# Fitting an antibody to a helical face and an extended tail

The site on this YdcH family protein from Thioclava poses a mixed chemical problem. Its helices place charged, polar and nonpolar side chains close together, while its extended C-terminal tail exposes backbone groups that need hydrogen-bond partners. An antibody Fv must accommodate both surfaces at once.

Target sequence: MTEHLHTLSVEFPAYRVQLRELKAADPHAARLMEEYEAINEQVQRAMEGVQPIEALAEVDLRKKRAMLKDQIARALAQEVTAA

Starting Fv: VH: QVQLPESGPRLVKPSETLSLTCSVSGESVSSSKYYWTWIRQHPGKGLEWIGNIKHDGSTNYSPSLKTRLTISIDTSKNQFYLRLNSATAADTAVYYCAREQLYKRKSGGLLAVTDVWGQGTTVTVSS VL: DIVMTQSPLSLPVTPGEPASISCRSSQSIDESNLNRHVDWYLQKPGQSPQLLIYLLSRRASGVPDRFSGSGSGTYFTLKISRVEAEDVGVYYCMQSDGTSYTFGQGTKVEIK

The predicted pose of the binder on its target:
Amino acid sequence: MTEHLHTLSVEFPAYRVQLRELKAADPHAARLMEEYEAINEQVQRAMEGVQPIEALAEVDLRKKRAMLKDQIARALAQEVTAA
Amino acid sequence: QVQLPESGPRLVKPSETLSLTCSVSGESVSSSKYYWTWIRQHPGKGLEWIGNIKHDGSTNYSPSLKTRLTISIDTSKNQFYLRLNSATAADTAVYYCAREQLYKRKSGGLLAVTDVWGQGTTVTVSS
Amino acid sequence: DIVMTQSPLSLPVTPGEPASISCRSSQSIDESNLNRHVDWYLQKPGQSPQLLIYLLSRRASGVPDRFSGSGSGTYFTLKISRVEAEDVGVYYCMQSDGTSYTFGQGTKVEIK
């Protein structure tokens, strides 16, 4: 119903299959992705007025989302290694 | 540094076998880290993949060439070879040997990237 | 077989300006085949091809950061943020899954 802003598939469009397969193969990456998705849902609900939160709390959630995106990007870069 | 000089006859008569050698230095052809590859470039045209060979002797061939094509490896000489039977004028090209570096995904995929190329040798098929 | 179609085939450039080359595949590259990937090569005048970008977006050793690769599905792009005279040559995209390899037809980049 709402737009899928900042979903992992939107943020990493070239890596949709790789994200899915990495999530299945790497428990640490899976935890990062699950945490990102949970925080993104909280931010989306706050933006839509469905679940309003304090302005500083929303800033903190957006910072956490950005930090998790960076960690997921690093996991994607590192999941492929020279044999 | 890894080097891949190509060698063999520069002129081949129609219907005869085009035969090339790639002499690898700076790396072992028996290493499981790599595939070994032939690629050609026709006059005034782009690149065409011919085929590759692994350290264990298994091969993959371009479907358009596979009925005439043999790629082989000799680990004792650190060389791999191209043989293309029944040569025609359409086989006139610059022939490159190349190395493919293997990469592994945590998720199980295997990726082969052509990272080192030879200098190329021109082979002309003409009477 | 997957066909790779490059555009443009000829790209005259002015040094200092950006340049962009596209490559379109006849089938989606980012689907179920984890072995499949897109790479870019540069063949400078009188030289063998050299690896430029591998695994979609990774720069090969010694490749300046003005080169970047991106794309997904059936559409892939190589970008040069500021073209230099040494960037002239023919650029090729290639797809591979380790058993089947196809090159684009090449894009000739030359100074106007």

All structures here, and all verdicts on whether binding rises, falls or holds, come from calculation rather than measurement. Antibody residues carry H: or L: for the heavy or light chain and are numbered sequentially along each, while target residues have no prefix. Each design is compared with the template, the best design up to that point.

## 1. H:102 and H:105

Substituting L to D at position H:102 and R to V at position H:105, both in CDR-H3, gives a far poorer predicted binder. In the template, H:L102 makes a backbone hydrogen bond with A83, and H:R105 lies against Q18 and forms a salt bridge with E79. The variant has no reliable pose. Valine cannot keep that salt bridge, though either substitution could be responsible.

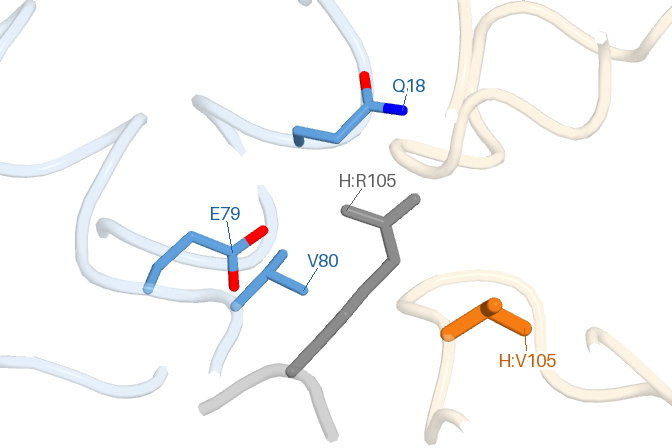
R to V at H:105 near Q18, E79 and V80, with the old side chain gray, the new one orange and target residues blue. Each close-up shows one of several predicted models, with close polar atoms joined by dashes; the discussion ignores those that don't recur across predictions.

## 2. H:107

With S to D at position H:107 in CDR-H3, the design is predicted to bind much worse. The serine rests against E21, so aspartate probably brings like charges together. No dependable binding mode emerges.

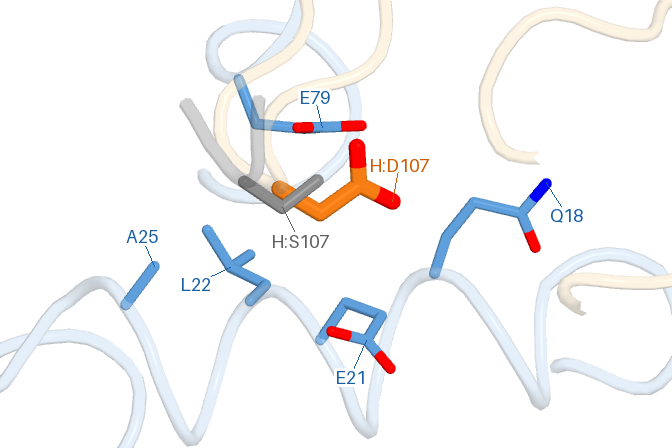
S to D at H:107, with Q18, E21, L22, A25 and E79.

## 3. H:104, L:57 and L:58

K to Q at position H:104 in CDR-H3, with S to F at position L:57 and R to W at position L:58 in CDR-L2, is strongly disfavored by the calculation. H:K104 pairs with the T81 backbone, L:S57 hydrogen-bonds to Y15, and L:R58 bonds to the A77 backbone. Adjacent bulky rings may crowd this polar arrangement, but the model cannot place the variant with confidence.

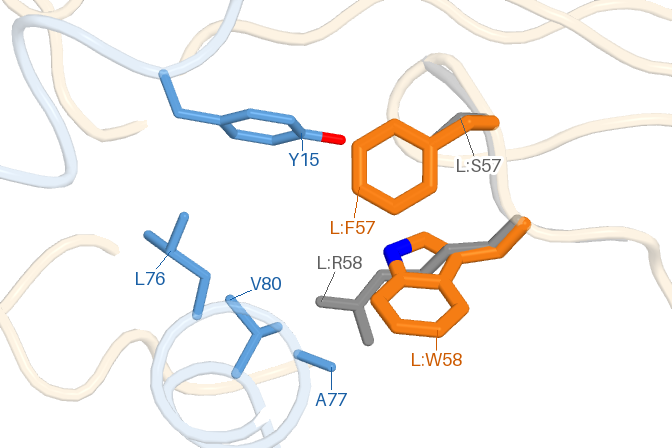
R to W at L:58 and S to F at L:57, with Y15, L76, A77 and V80.

## 4. H:104, L:55 and L:58

This design combines K to E at position H:104 with L to Y at position L:55 and R to Y at position L:58, the latter two in CDR-L2. The modelled interface improves, and all three enter the template.

Where leucine only grazed V80, L:Y55 packs against Q18 and V80 and makes a backbone-mediated hydrogen bond to Q18. L:Y58 trades the A77 bond for one to the L76 backbone and lies against Y15, Q18 and V80. Tyrosine plausibly suits this partly polar surface by offering both a broad ring and a hydroxyl. H:E104 keeps the backbone bond to T81 but leaves A83.

The pose also shifts: H:R105 gains a salt bridge with E21, L:L56 meets V17 and L:S57 bonds to the A14 backbone, while CDR-H3 gives up some contact with E21 and E79. The gain cannot be assigned to one substitution.

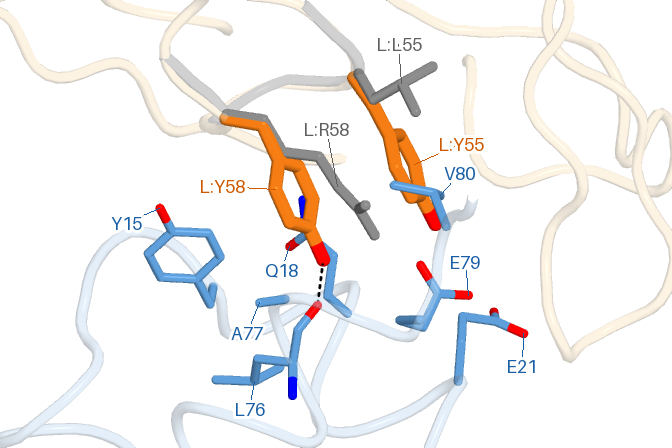
R to Y at L:58 and L to Y at L:55, with Y15, Q18, E21, L76, A77, E79 and V80.

## 5. L:30, L:56 and L:58

D to N at position L:30 in CDR-L1, plus L to M at position L:56 and Y to N at position L:58 in CDR-L2, is predicted to bind worse. L:30 is marginal to the interface either way. Methionine gives up leucine's packing on V17, and L:N58 merely brushes Y15, losing the ring's packing and the L76 bond. That loss is the likeliest cause, though it is not isolated.

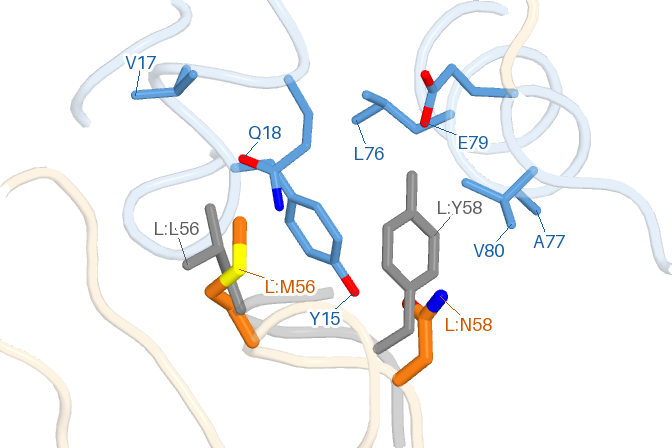
Y to N at L:58 and L to M at L:56, with Y15, V17, Q18 and nearby residues.

## 6. L:55

Reverting Y to L at position L:55 makes a much poorer predicted binder. Without the ring against Q18 and V80, the model finds no convincing pose. The starting Fv accommodated leucine, so the shifted arrangement seems to depend on tyrosine.

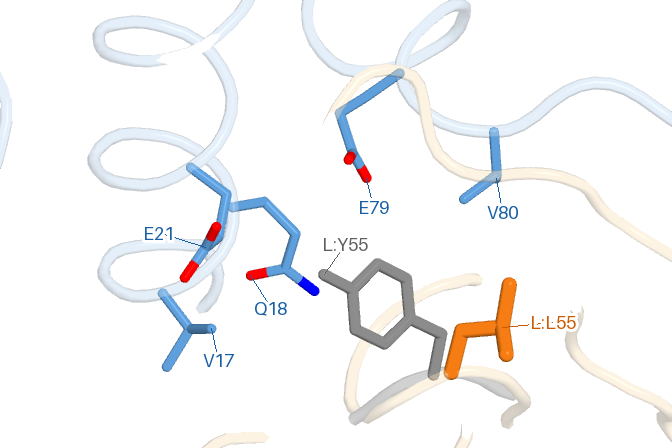
Y to L at L:55, with V17, Q18, E21, E79 and V80.

## 7. L:58

On changing Y to P at position L:58, the modelled interface deteriorates sharply. Proline only skims Q18, the contacts with Y15, V80 and L76 vanish, and neighboring L:S57 loses its backbone-mediated bond to Y15. As with asparagine, a short side chain apparently cannot span this patch.

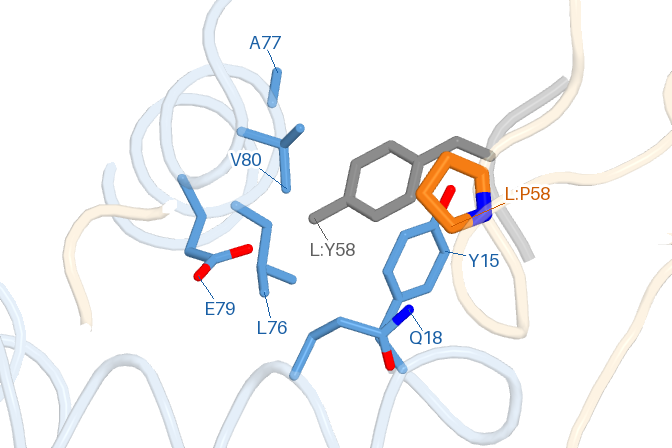
Y to P at L:58, with Y15, Q18, L76, A77, E79 and V80.

## 8. H:102 and H:103

The calculation heavily disfavors L to V at position H:102 together with Y to P at position H:103, both in CDR-H3. The template's H:Y103 lies along V80, T81 and A82, beside the H:L102 bond to A83. Proline removes the ring and a backbone NH, which could disrupt pairing with the tail, and the pose becomes uncertain.

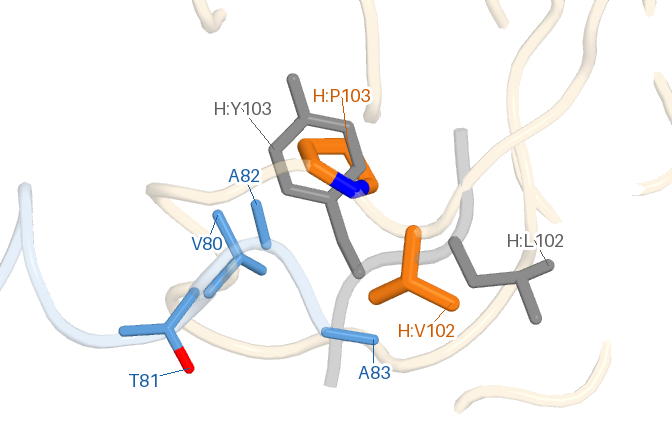
L to V at H:102 and Y to P at H:103, with V80, T81, A82 and A83.

## 9. H:103, H:105 and L:57

Y to L at position H:103, R to Y at position H:105 and S to A at position L:57 yield a design predicted to bind far worse. They remove the ring along the tail, the charge bridging E21 and E79, and a hydroxyl amid hydrogen bonds to A14, Y15 and Q18. With no trustworthy pose, these effects cannot be separated.

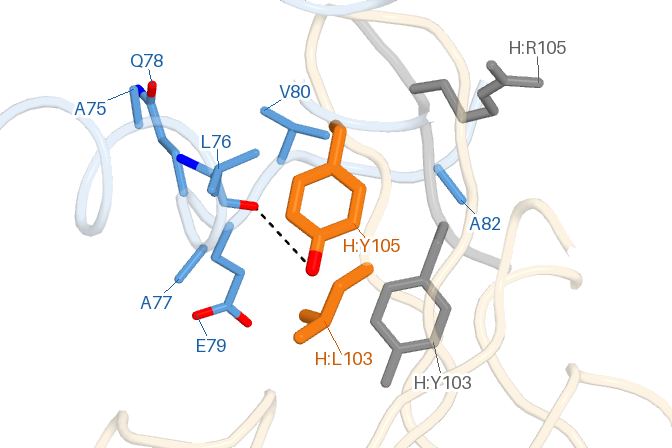
R to Y at H:105 and Y to L at H:103, with target residues A75 to V80 and A82.

## 10. H:103, H:106 and L:55

Combining Y to L at position H:103, K to P at position H:106 in CDR-H3 and Y to L at position L:55 is strongly disfavored in the model. H:K106 packs against L22, forms a salt bridge with D26 and pairs with the E79 backbone, roles ill suited to proline. No clear pose results, but the L:55 reversion did that alone, so little is learned about the lysine.

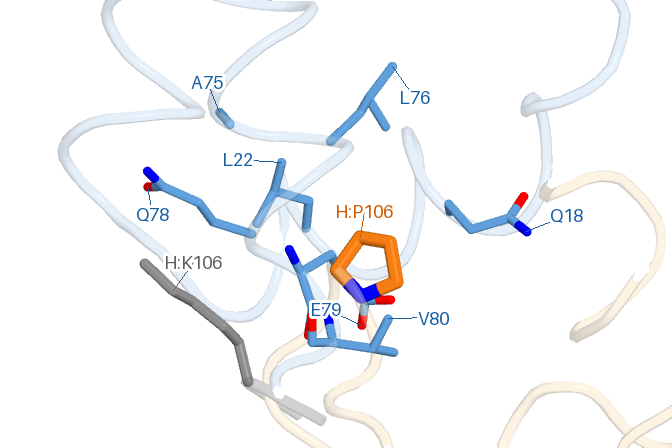
K to P at H:106, with Q18, L22, E79 and nearby residues.

## 11. H:101, L:55 and L:58

Q to L at position H:101 in CDR-H3, Y to T at position L:55 and Y to V at position L:58 make a far poorer predicted binder. H:Q101 only brushes A82 and A83, so losing both rings around Q18 and V80 is the more plausible reason the variant finds no settled pose.

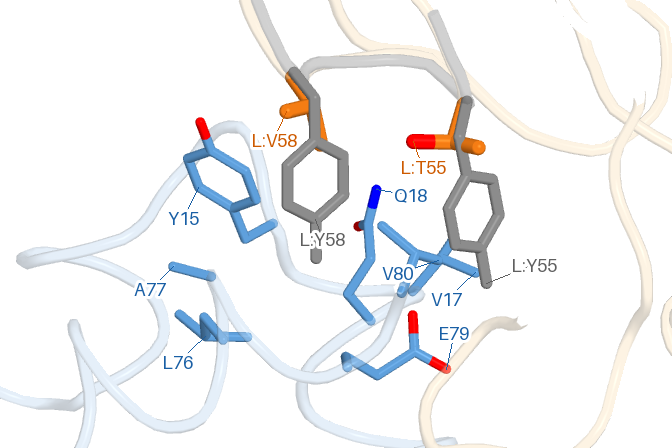
Y to V at L:58 and Y to T at L:55, with Y15, Q18, V80 and nearby residues.

## 12. L:56 and L:57

With L to V at position L:56 and S to P at position L:57, the design is predicted to bind better, and both are carried forward. L:V56 leaves V17 and makes a backbone-mediated bond to Q18, while L:Y55 loses its own. L:P57 still packs against A14 and Y15 but gives up all of serine's hydrogen bonds. Contacts alone do not explain the gain; proline may hold CDR-L2 in a suitable shape.

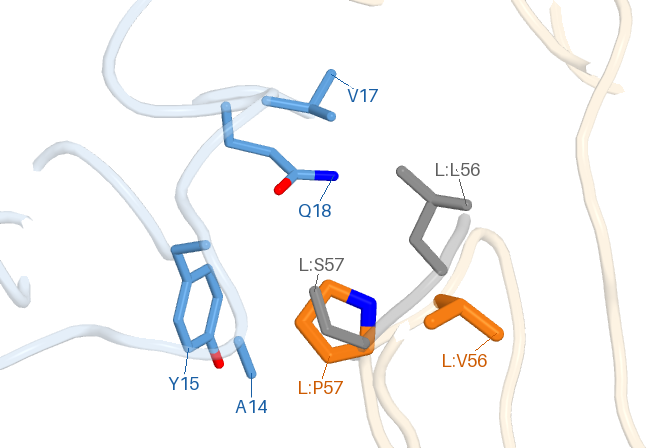
S to P at L:57 and L to V at L:56, with A14, Y15, V17 and Q18.

## 13. H:109

G to T at position H:109 in CDR-H3 is favored by the calculation and joins the template. Neither residue touches the target consistently. Elsewhere, H:R105 now packs against E21, L:Y55 packs against E79 and L:D30 gains a backbone-mediated bond to R20, while H:K106 loses its D26 salt bridge. The effect looks indirect, perhaps because threonine restricts a loop that glycine leaves flexible.

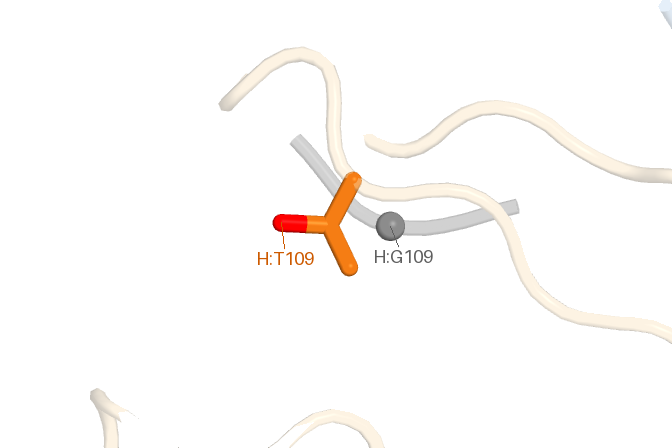
G to T at H:109, with no target residue near enough to be drawn.

## 14. H:103 and L:57

After Y to R at position H:103 and P to F at position L:57, the modelled interface deteriorates severely. A flexible cation replaces the ring along V80 to A82, and a bulky ring replaces the compact proline against A14 and Y15. Either mismatch could explain why no firm pose is found.

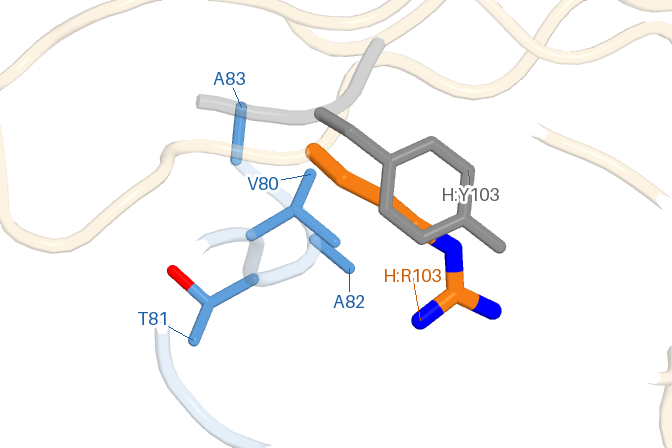
Y to R at H:103, with V80, T81, A82 and A83.

## 15. L:55 and L:57

Y to L at position L:55 with P to A at position L:57 is predicted to bind much worse. Leucine keeps V80 and takes over the Q18 backbone-mediated bond from L:V56, but loses tyrosine's packing on Q18 and E79 and its hydrogen bond to E79. Alanine retains Y15 but not A14. H:R105 also loses its E21 salt bridge, and a new bond from H:S107 to E21 apparently does not compensate.

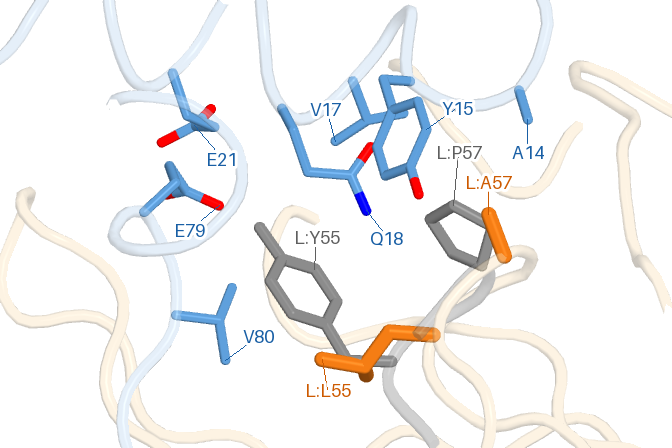
Y to L at L:55 and P to A at L:57, with A14, Y15, Q18, E79, V80 and nearby residues.

## 16. H:102

L to W at position H:102 gives a far poorer predicted binder. Leucine's contact with A83 runs through the backbone, which tryptophan shares, so that contact does not explain why the pose becomes unreliable. The larger side chain may distort the loop.

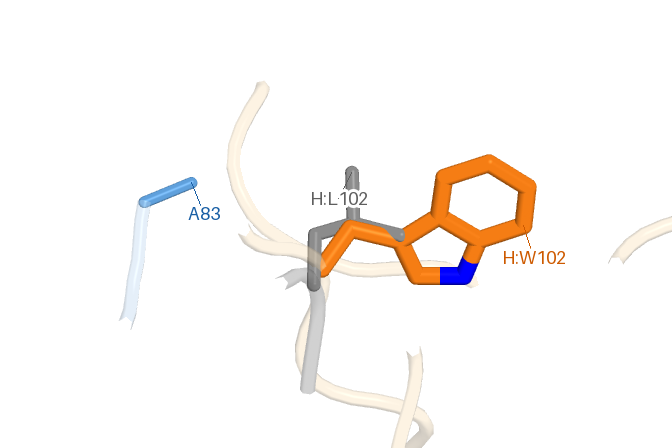
L to W at H:102, with A83.

## 17. H:103

The calculation strongly disfavors Y to W at position H:103. Tyrosine fits along V80, T81 and A82, whereas the tryptophan variant has no well-defined pose. Aromatic character is apparently not enough, and ring shape or the hydroxyl may matter.

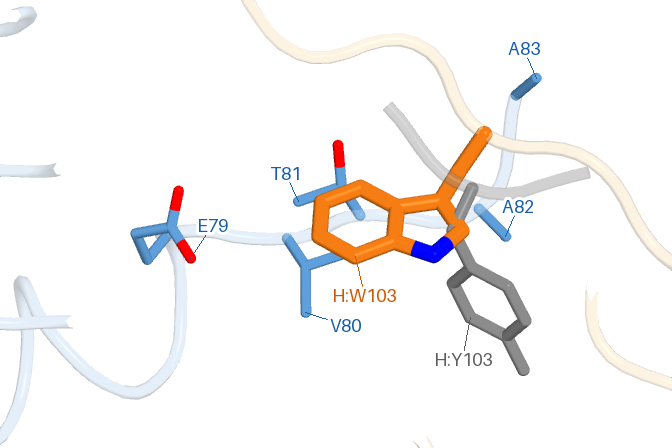
Y to W at H:103, with E79, V80, T81, A82 and A83.

## What the target asks of a binder

Design 13 is the best overall, with a confidently modelled interface and far better predicted binding than the start. It carries H:E104, H:T109, L:Y55, L:V56, L:P57 and L:Y58.

Final Fv: VH: QVQLPESGPRLVKPSETLSLTCSVSGESVSSSKYYWTWIRQHPGKGLEWIGNIKHDGSTNYSPSLKTRLTISIDTSKNQFYLRLNSATAADTAVYYCAREQLYERKSGTLLAVTDVWGQGTTVTVSS VL: DIVMTQSPLSLPVTPGEPASISCRSSQSIDESNLNRHVDWYLQKPGQSPQLLIYYVPYRASGVPDRFSGSGSGTYFTLKISRVEAEDVGVYYCMQSDGTSYTFGQGTKVEIK

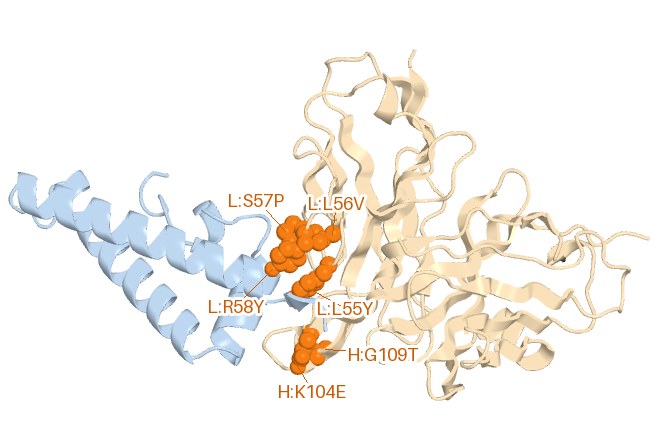
The whole final complex, with the target pale blue, the binder pale orange and side chains that differ from the start as orange spheres.

The predictions favor a CDR-H3 that pairs with the tail like a strand, with the backbones of H:102, H:104 and H:106 meeting A83, T81 and E79. They favor leucine at H:102, tyrosine at H:103 and threonine over glycine at H:109. Arginine at H:105 complements E21 and E79, although it is never changed alone.

In CDR-L2, they favor tyrosines at L:55 and L:58 covering Q18 and V80 and bonding to E79 and the L76 backbone, with valine and proline between them, the proline against A14 and Y15.

They disfavor shrinking either of those tyrosines, placing tryptophan at H:102 or H:103, and putting aspartate at H:107 beside E21. Proline in the tail-pairing segment and phenylalanine at L:57 also look unpromising, but appear only alongside other substitutions.